# Shaping a minibinder against an ArsR-type helix-turn-helix protein

A lone tryptophan sits on a strand at this binding site, amid small polar residues and hydrophobic patches. It belongs to our target, an HTH arsR-type domain-containing protein from the Bacteroidota/Chlorobiota group.

Target sequence: MDKTLEILKAISDRSRLRILMLLYIRPLCVCEIQDVMQITISTVSKHLSILKNVGLVSDEKDGKWVNYFLNKDTQDTILQQVVLMLPMWLSGDREIENDKMKVINVDRIQICSTNLA

Starting minibinder, 68 residues: GLSADEVADQLYERFAEDPKATPEAINEFDHALTDALGDLVDGAASDAETVDRIRRLYRDFVRENLGQ

Predicted structure:
């Protein structure tokens, strides 16, 4: 029961559901998630840590970039079901659709250079 | 004093605003901050320990990436 509660608690948050739905589209770095969601870096980082701790999200290094992605290769049956069902549960959600439209056009080079005019 | 969250947000902004910081360096700093804050969330580090870690990370990244 304890592992199931941890997974359910990890997805019982508006921001964490948004992050998961963004990662359904493609792997993202922290700055891309921050730009789409318009929240602070510390908030994104804490949410990613929670999702990573329960096994829903993993990270990998691609050159100098660190990308976060959904752990689709998990052997945990509960995690498999969450990964499968979230798009169905959130189908038609306005905020999720807005996030989806934003992330399609995100350019990590441009975002991470925000100190330029 | 500032909390670990406040220190992380402040130093991230300061690093990312520097014209010498490349997008790649900013991403590496993001990841290092995520690791430090993750340990705080996990209870592996106190707020004070996390503040000290983040300030040290900032100094190291500045030295390695901003020519100081």

The structures and binding effects discussed here are computed, and however reasonable they look, none has been measured.

The binder's second helix runs from that tryptophan, W65, to the target helix bearing S42, S45 and K46. Its first helix reaches from the target's S42 to the tail at N115. Each step mutates the current lead, initially the starting design, and is compared with it.

## Step 1: E24→F and L40→E

With these two helix 2 mutations, predicted affinity falls sharply. In the lead, the binder's E24 lies against the target's K64 and W65, while its L40 only grazes the target's K46. The variant has no reliable pose. Losing an acid beside a lysine could matter, but we cannot separate the two mutations.

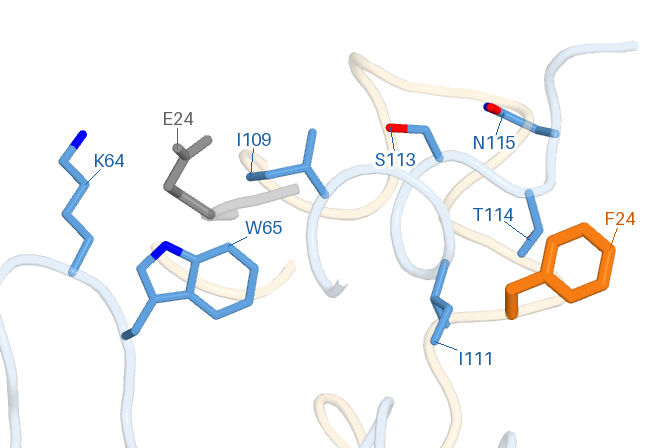
E24→F, overlaid on the earlier pose near the target's K64 and W65, with the old side chain gray, the new one orange and target residues blue. These views use one predicted model apiece and draw its polar contacts as dashes; the text follows the consensus of the predictions, so the two can differ.

## Step 2: A16→Q

This change at the end of helix 1 gives a better predicted binder. The alanine's backbone hydrogen-bonds to the target's N115. With glutamine, the bond goes to T114 instead, and the residue also packs against that threonine. A longer polar side chain seems to suit the tail. Q16 is carried forward.

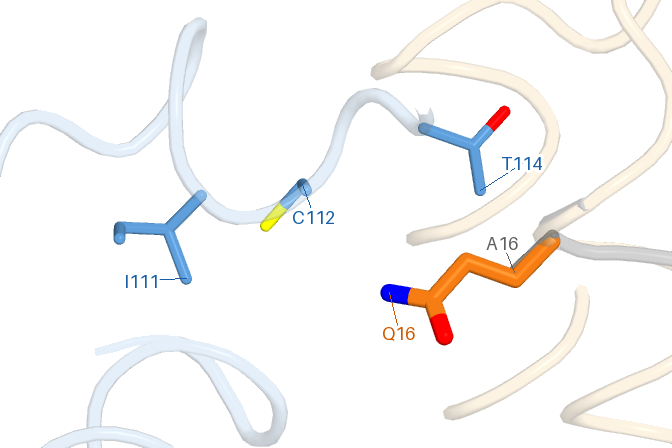
A16→Q beside the target's I111, C112 and T114.

## Step 3: Y12→F

Predicted affinity falls when this helix 1 tyrosine loses its hydroxyl. Either ring rests on the target's I41, although the binder's L37 loses touch with the target's S45. The hydroxyl has no identified hydrogen-bond partner, so the contacts do not readily explain the drop. Y12 stays.

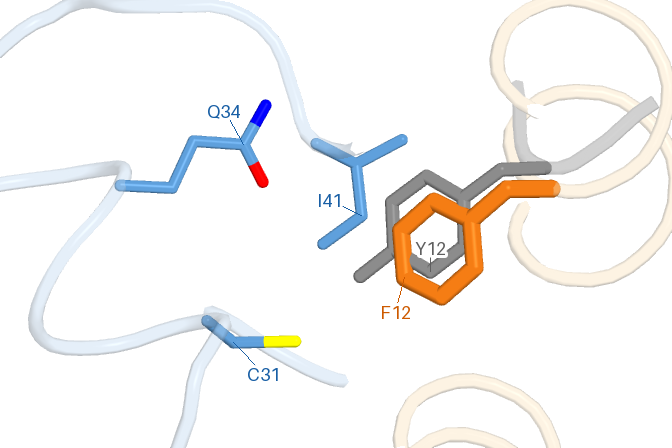
Y12→F with the target's C31, Q34 and I41.

## Step 4: D5→L

Leucine early in helix 1 makes a much poorer predicted binder. The aspartate packs against the target's S42 and K46 and forms a salt bridge with the lysine. Leucine keeps to S42, adding a backbone hydrogen bond, but cannot pair with a charge.

Elsewhere, the binder's T34 gains contacts while its L37 slips off the target's S45 and K46. The lost salt bridge is the likeliest cause of the fall, and D5 stays.

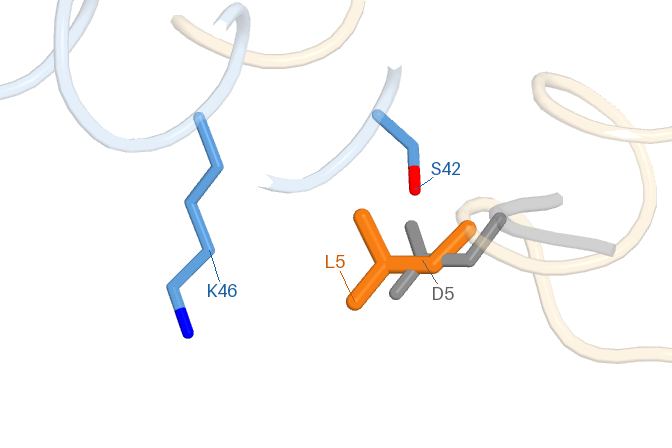
D5→L next to the target's S42 and K46.

## Step 5: E28→Y and D30→I

Predicted affinity holds about level after this pair of helix 2 mutations. Tyrosine, like the glutamate before it, only brushes the target's K64. Isoleucine covers the same target residues as aspartate, V30 and I41. That looks like a better chemical match, but the binder's H31 loses its contacts with the target's D59 and Y68, perhaps offsetting any gain. Neither mutation is kept.

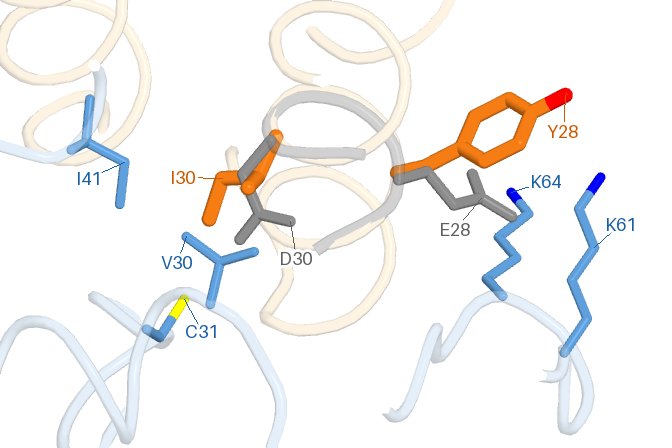
E28→Y and D30→I near the target's V30, I41, K61 and K64.

## Step 6: H31→N

Asparagine in the middle of helix 2 yields a poorer predicted binder. Histidine hydrogen-bonds to the target's D59 and packs on V66 and Y68, whereas asparagine retains only V66. The binder's N27 also shifts its hydrogen bond from the backbone of the target's V66 to that of K64.

The ring probably fills this strand surface better. Still, step 5 loses the same D59 and Y68 contacts at no net cost, so they may not be the whole explanation. H31 stays.

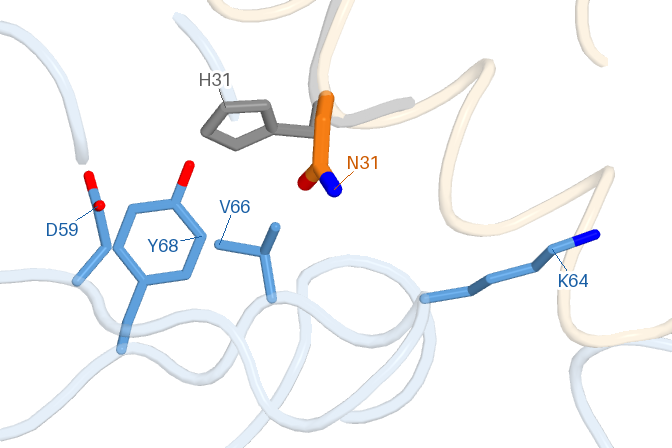
H31→N facing the target's D59, V66 and Y68.

## Step 7: E17→V and L37→E

Together these cause a large fall in predicted affinity, and no dependable pose emerges. The binder's E17, in helix 1, hardly reaches the target's T114, but its L37, in helix 2, lies across the target's S42, S45 and K46. Putting a charge into that packed position is the more plausible culprit, even with a lysine nearby, though it is not tested alone.

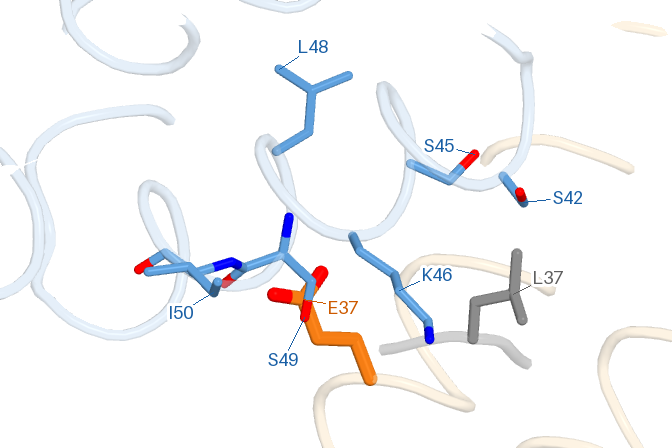
L37→E, overlaid on the earlier pose beside the target's S42, S45 and K46.

## Step 8: D9→E

One extra methylene in helix 1 produces a far poorer predicted binder. Aspartate packs on the target's T40 and hydrogen-bonds to both the side chain and backbone of S42. Glutamate keeps these partners and adds more, bonding to T40 and the backbone of I41.

A richer network, then, need not be a better one. The longer side chain may push the binder out of register, since its Q16 no longer packs on the target's T114. D9 stays.

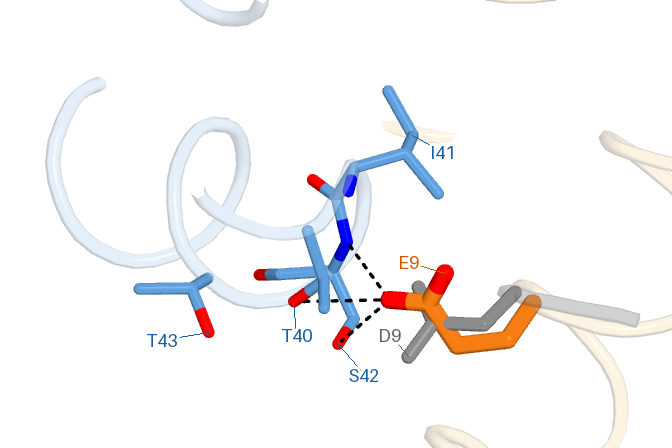
D9→E against the target's T40, I41 and S42.

## Step 9: E24→L and N27→M

Predicted affinity falls steeply with these two hydrophobic replacements in helix 2. Both original residues touch the target's W65, and the binder's N27 also hydrogen-bonds to the backbone of V66. The variant cannot be placed with confidence. As in step 1, E24 is lost, which suggests, without isolating it, that this patch favors polar partners despite its tryptophan.

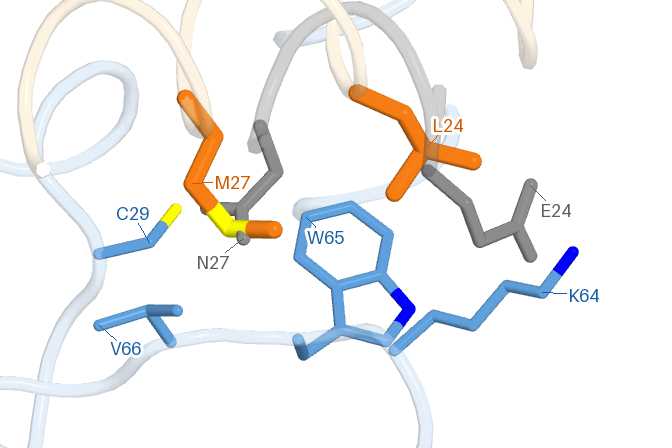
E24→L and N27→M, overlaid on the earlier pose near the target's K64, W65 and V66.

## Step 10: D9→S and L37→N

This pair, one in each contacting helix, is a much poorer predicted binder. Its pose is uncertain, so we can reason only from the lead. Serine may be too short to reproduce the aspartate's bonds to the target's S42, and asparagine gives up the leucine's nonpolar surface against S45 and K46. Either could account for the loss.

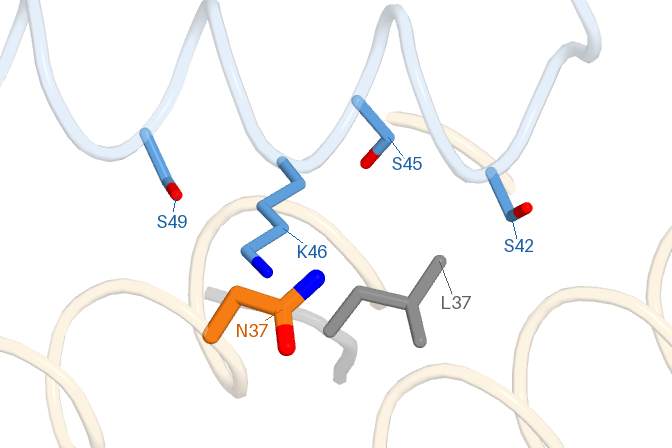
L37→N near the target's S42, S45 and K46.

## Step 11: D9→E, Y12→H and L37→K

Predicted affinity falls a long way, leaving no trustworthy pose. All three binder positions normally face the target stretch from T40 to K46. D9→E is costly by itself, as step 8 shows. Histidine offers the target's I41 a smaller, more polar ring, and the new lysine could repel K46, but their shares are unknown.

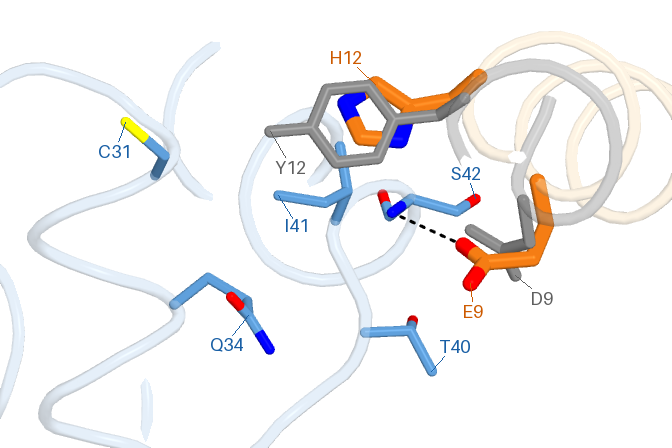
D9→E and Y12→H near the target's T40, I41 and S42.

## Step 12: I26→V and E28→R

With these helix 2 mutations, predicted affinity rises. Valine preserves the isoleucine's packing on the target's C112. Arginine hydrogen-bonds to the backbone of the target's K64, a residue the glutamate scarcely reaches.

The binder's Q16 also gains hydrogen bonds to the backbone of the target's I111 and C112, and packs on S113. The smaller valine may let the tail settle closer, though either mutation could be responsible. Both join the current lead.

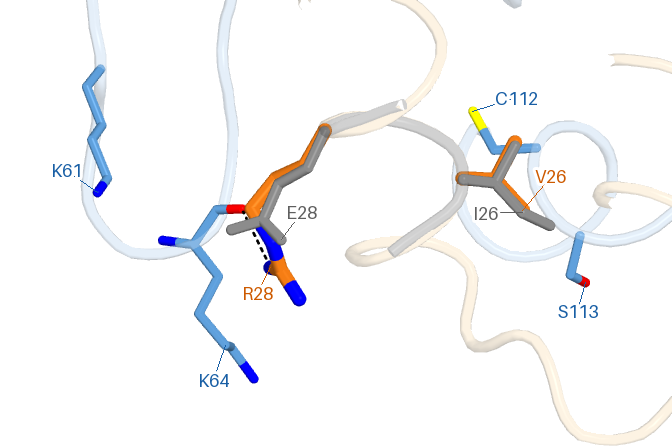
I26→V and E28→R with the target's K64, C112 and S113.

## Step 13: Q16→R, T34→K and L37→A

The triple mutant is a far poorer predicted binder, with no credible pose. In the lead, Q16 holds the target's tail, T34 hydrogen-bonds to the target's S45, and L37 packs alongside it. Two long, positive side chains may fit these close contacts badly, while alanine removes most of the leucine's bulk. Blame cannot be assigned to any one.

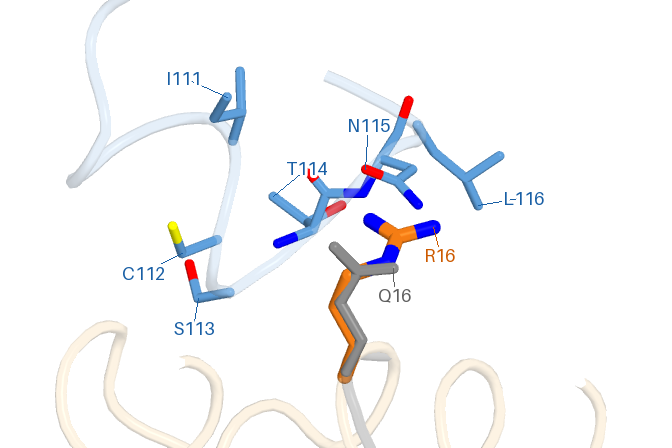
Q16→R, overlaid on the earlier pose beside the target's I111 to L116.

## Step 14: V7→A, Q10→L and D30→A

This combination is a better predicted binder. Positions 7 and 10, in helix 1, make no lasting target contact before or after. Alanine at binder position 30 keeps the contact with the target's V30 but lets go of I41, and the binder's Q16 gains packing on C112.

Removing a charge from a hydrophobic patch may help, as may stronger helix propensity. Isoleucine also removes that charge in step 5, without net gain, so small size or the accompanying mutations could matter. All three are carried forward.

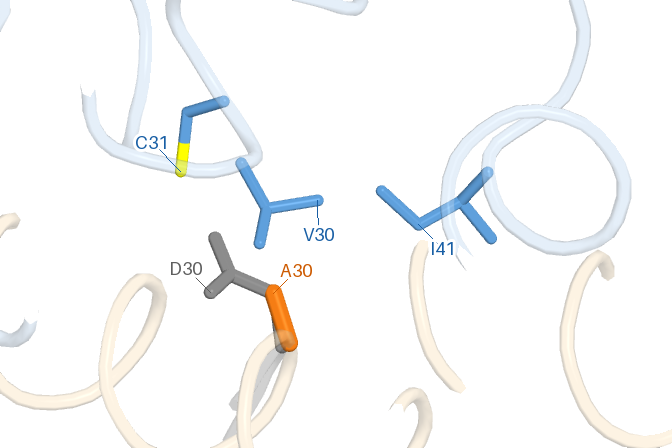
D30→A by the target's V30, C31 and I41.

## Step 15: E17→N and R55→M

Predicted affinity is essentially unchanged. Asparagine hydrogen-bonds to the target's T114, which glutamate only skims, while position 55 in helix 3 has no steady target contact in either form. The binder's N27 gains the target's C29, and its Q16 loses packing on C112. The current lead stands.

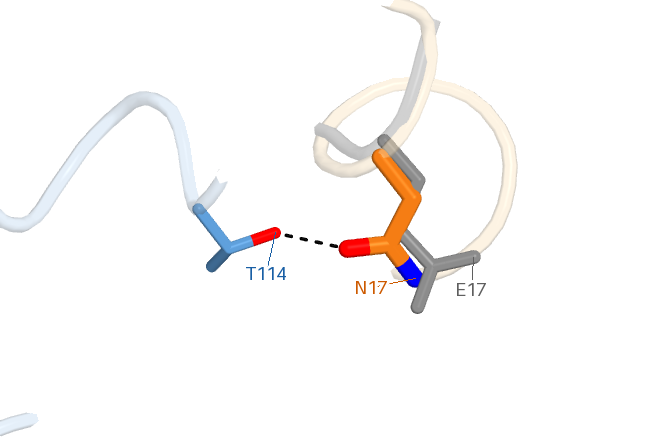
E17→N near the target's T114.

## Step 16: E17→N

On its own, this mutation leaves predicted affinity about where it was. The hydrogen bond to the target's T114 forms again. At the rim of an interface, such a bond may merely replace one with water. E17 stays.

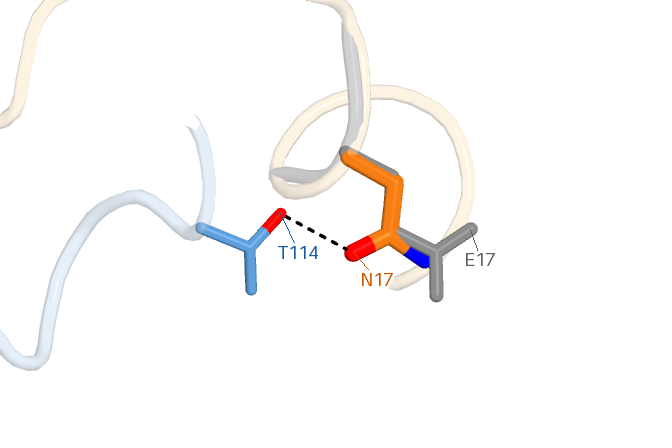
The single mutation E17→N beside the target's T114.

## Step 17: A44→K

Lysine in this binder loop gives neither a better nor a poorer predicted binder. Neither side chain engages the target steadily, so the position probably faces solvent. The binder's N27 picks up the target's C29 without evident benefit, and A44 stays.

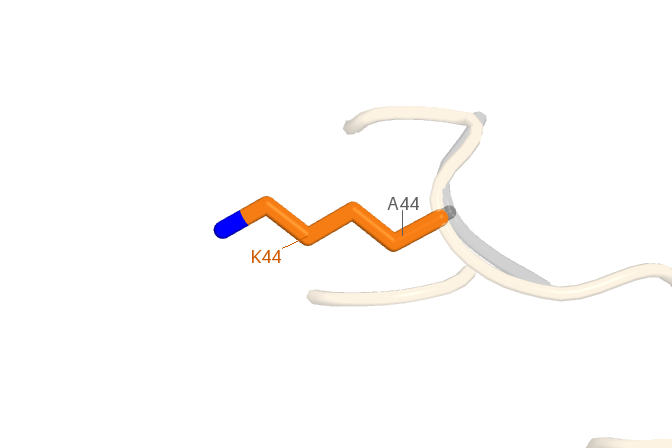
A44→K, with no target residue close enough to be drawn.

## The resulting design

The best design is the lead from step 14, carrying V7→A, Q10→L, A16→Q, I26→V, E28→R and D30→A. Its predicted affinity is far above that of the start, and its interface is modelled with confidence.

Final sequence: GLSADEAADLLYERFQEDPKATPEAVNRFAHALTDALGDLVDGAASDAETVDRIRRLYRDFVRENLGQ

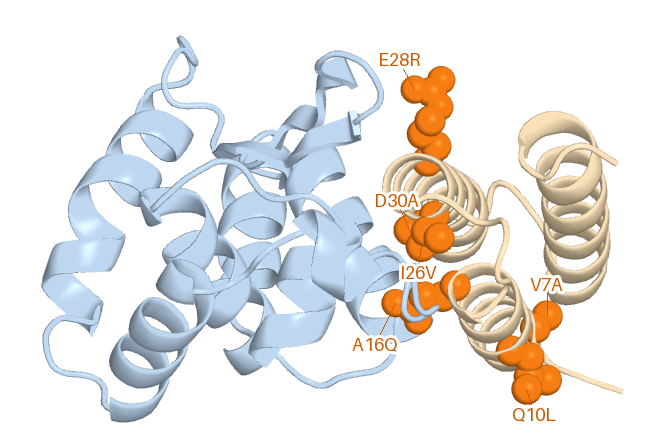
The whole final complex, with the target pale blue, the binder pale orange and side chains that differ from the start as orange spheres.

## What this target wants

Around the target's T40 to K46, the predictions favor short acids on the binder: D5 to pair with K46 and D9 to bond with S42. They prefer tyrosine to phenylalanine at position 12, over the target's I41. They also support keeping T34 and L37 against S45, although these are only changed in combinations.

Along the target's strands, the predictions favor H31 against D59, V66 and Y68 and, less directly, polar E24 and N27 beside W65. At the tail they favor Q16, whose amide can bond to the target's backbone. The binder's small V26 and A30 suit the target's C112 and V30, but their gains are shared with other mutations. So is that of R28, whose hydrogen bond does not persist in the final model.

The predictions argue against lengthening D9, making D5 hydrophobic, or making L37 charged, polar or small. The mutations tried at binder positions 17, 44 and 55 offer little, and an added contact is no guarantee of higher predicted affinity.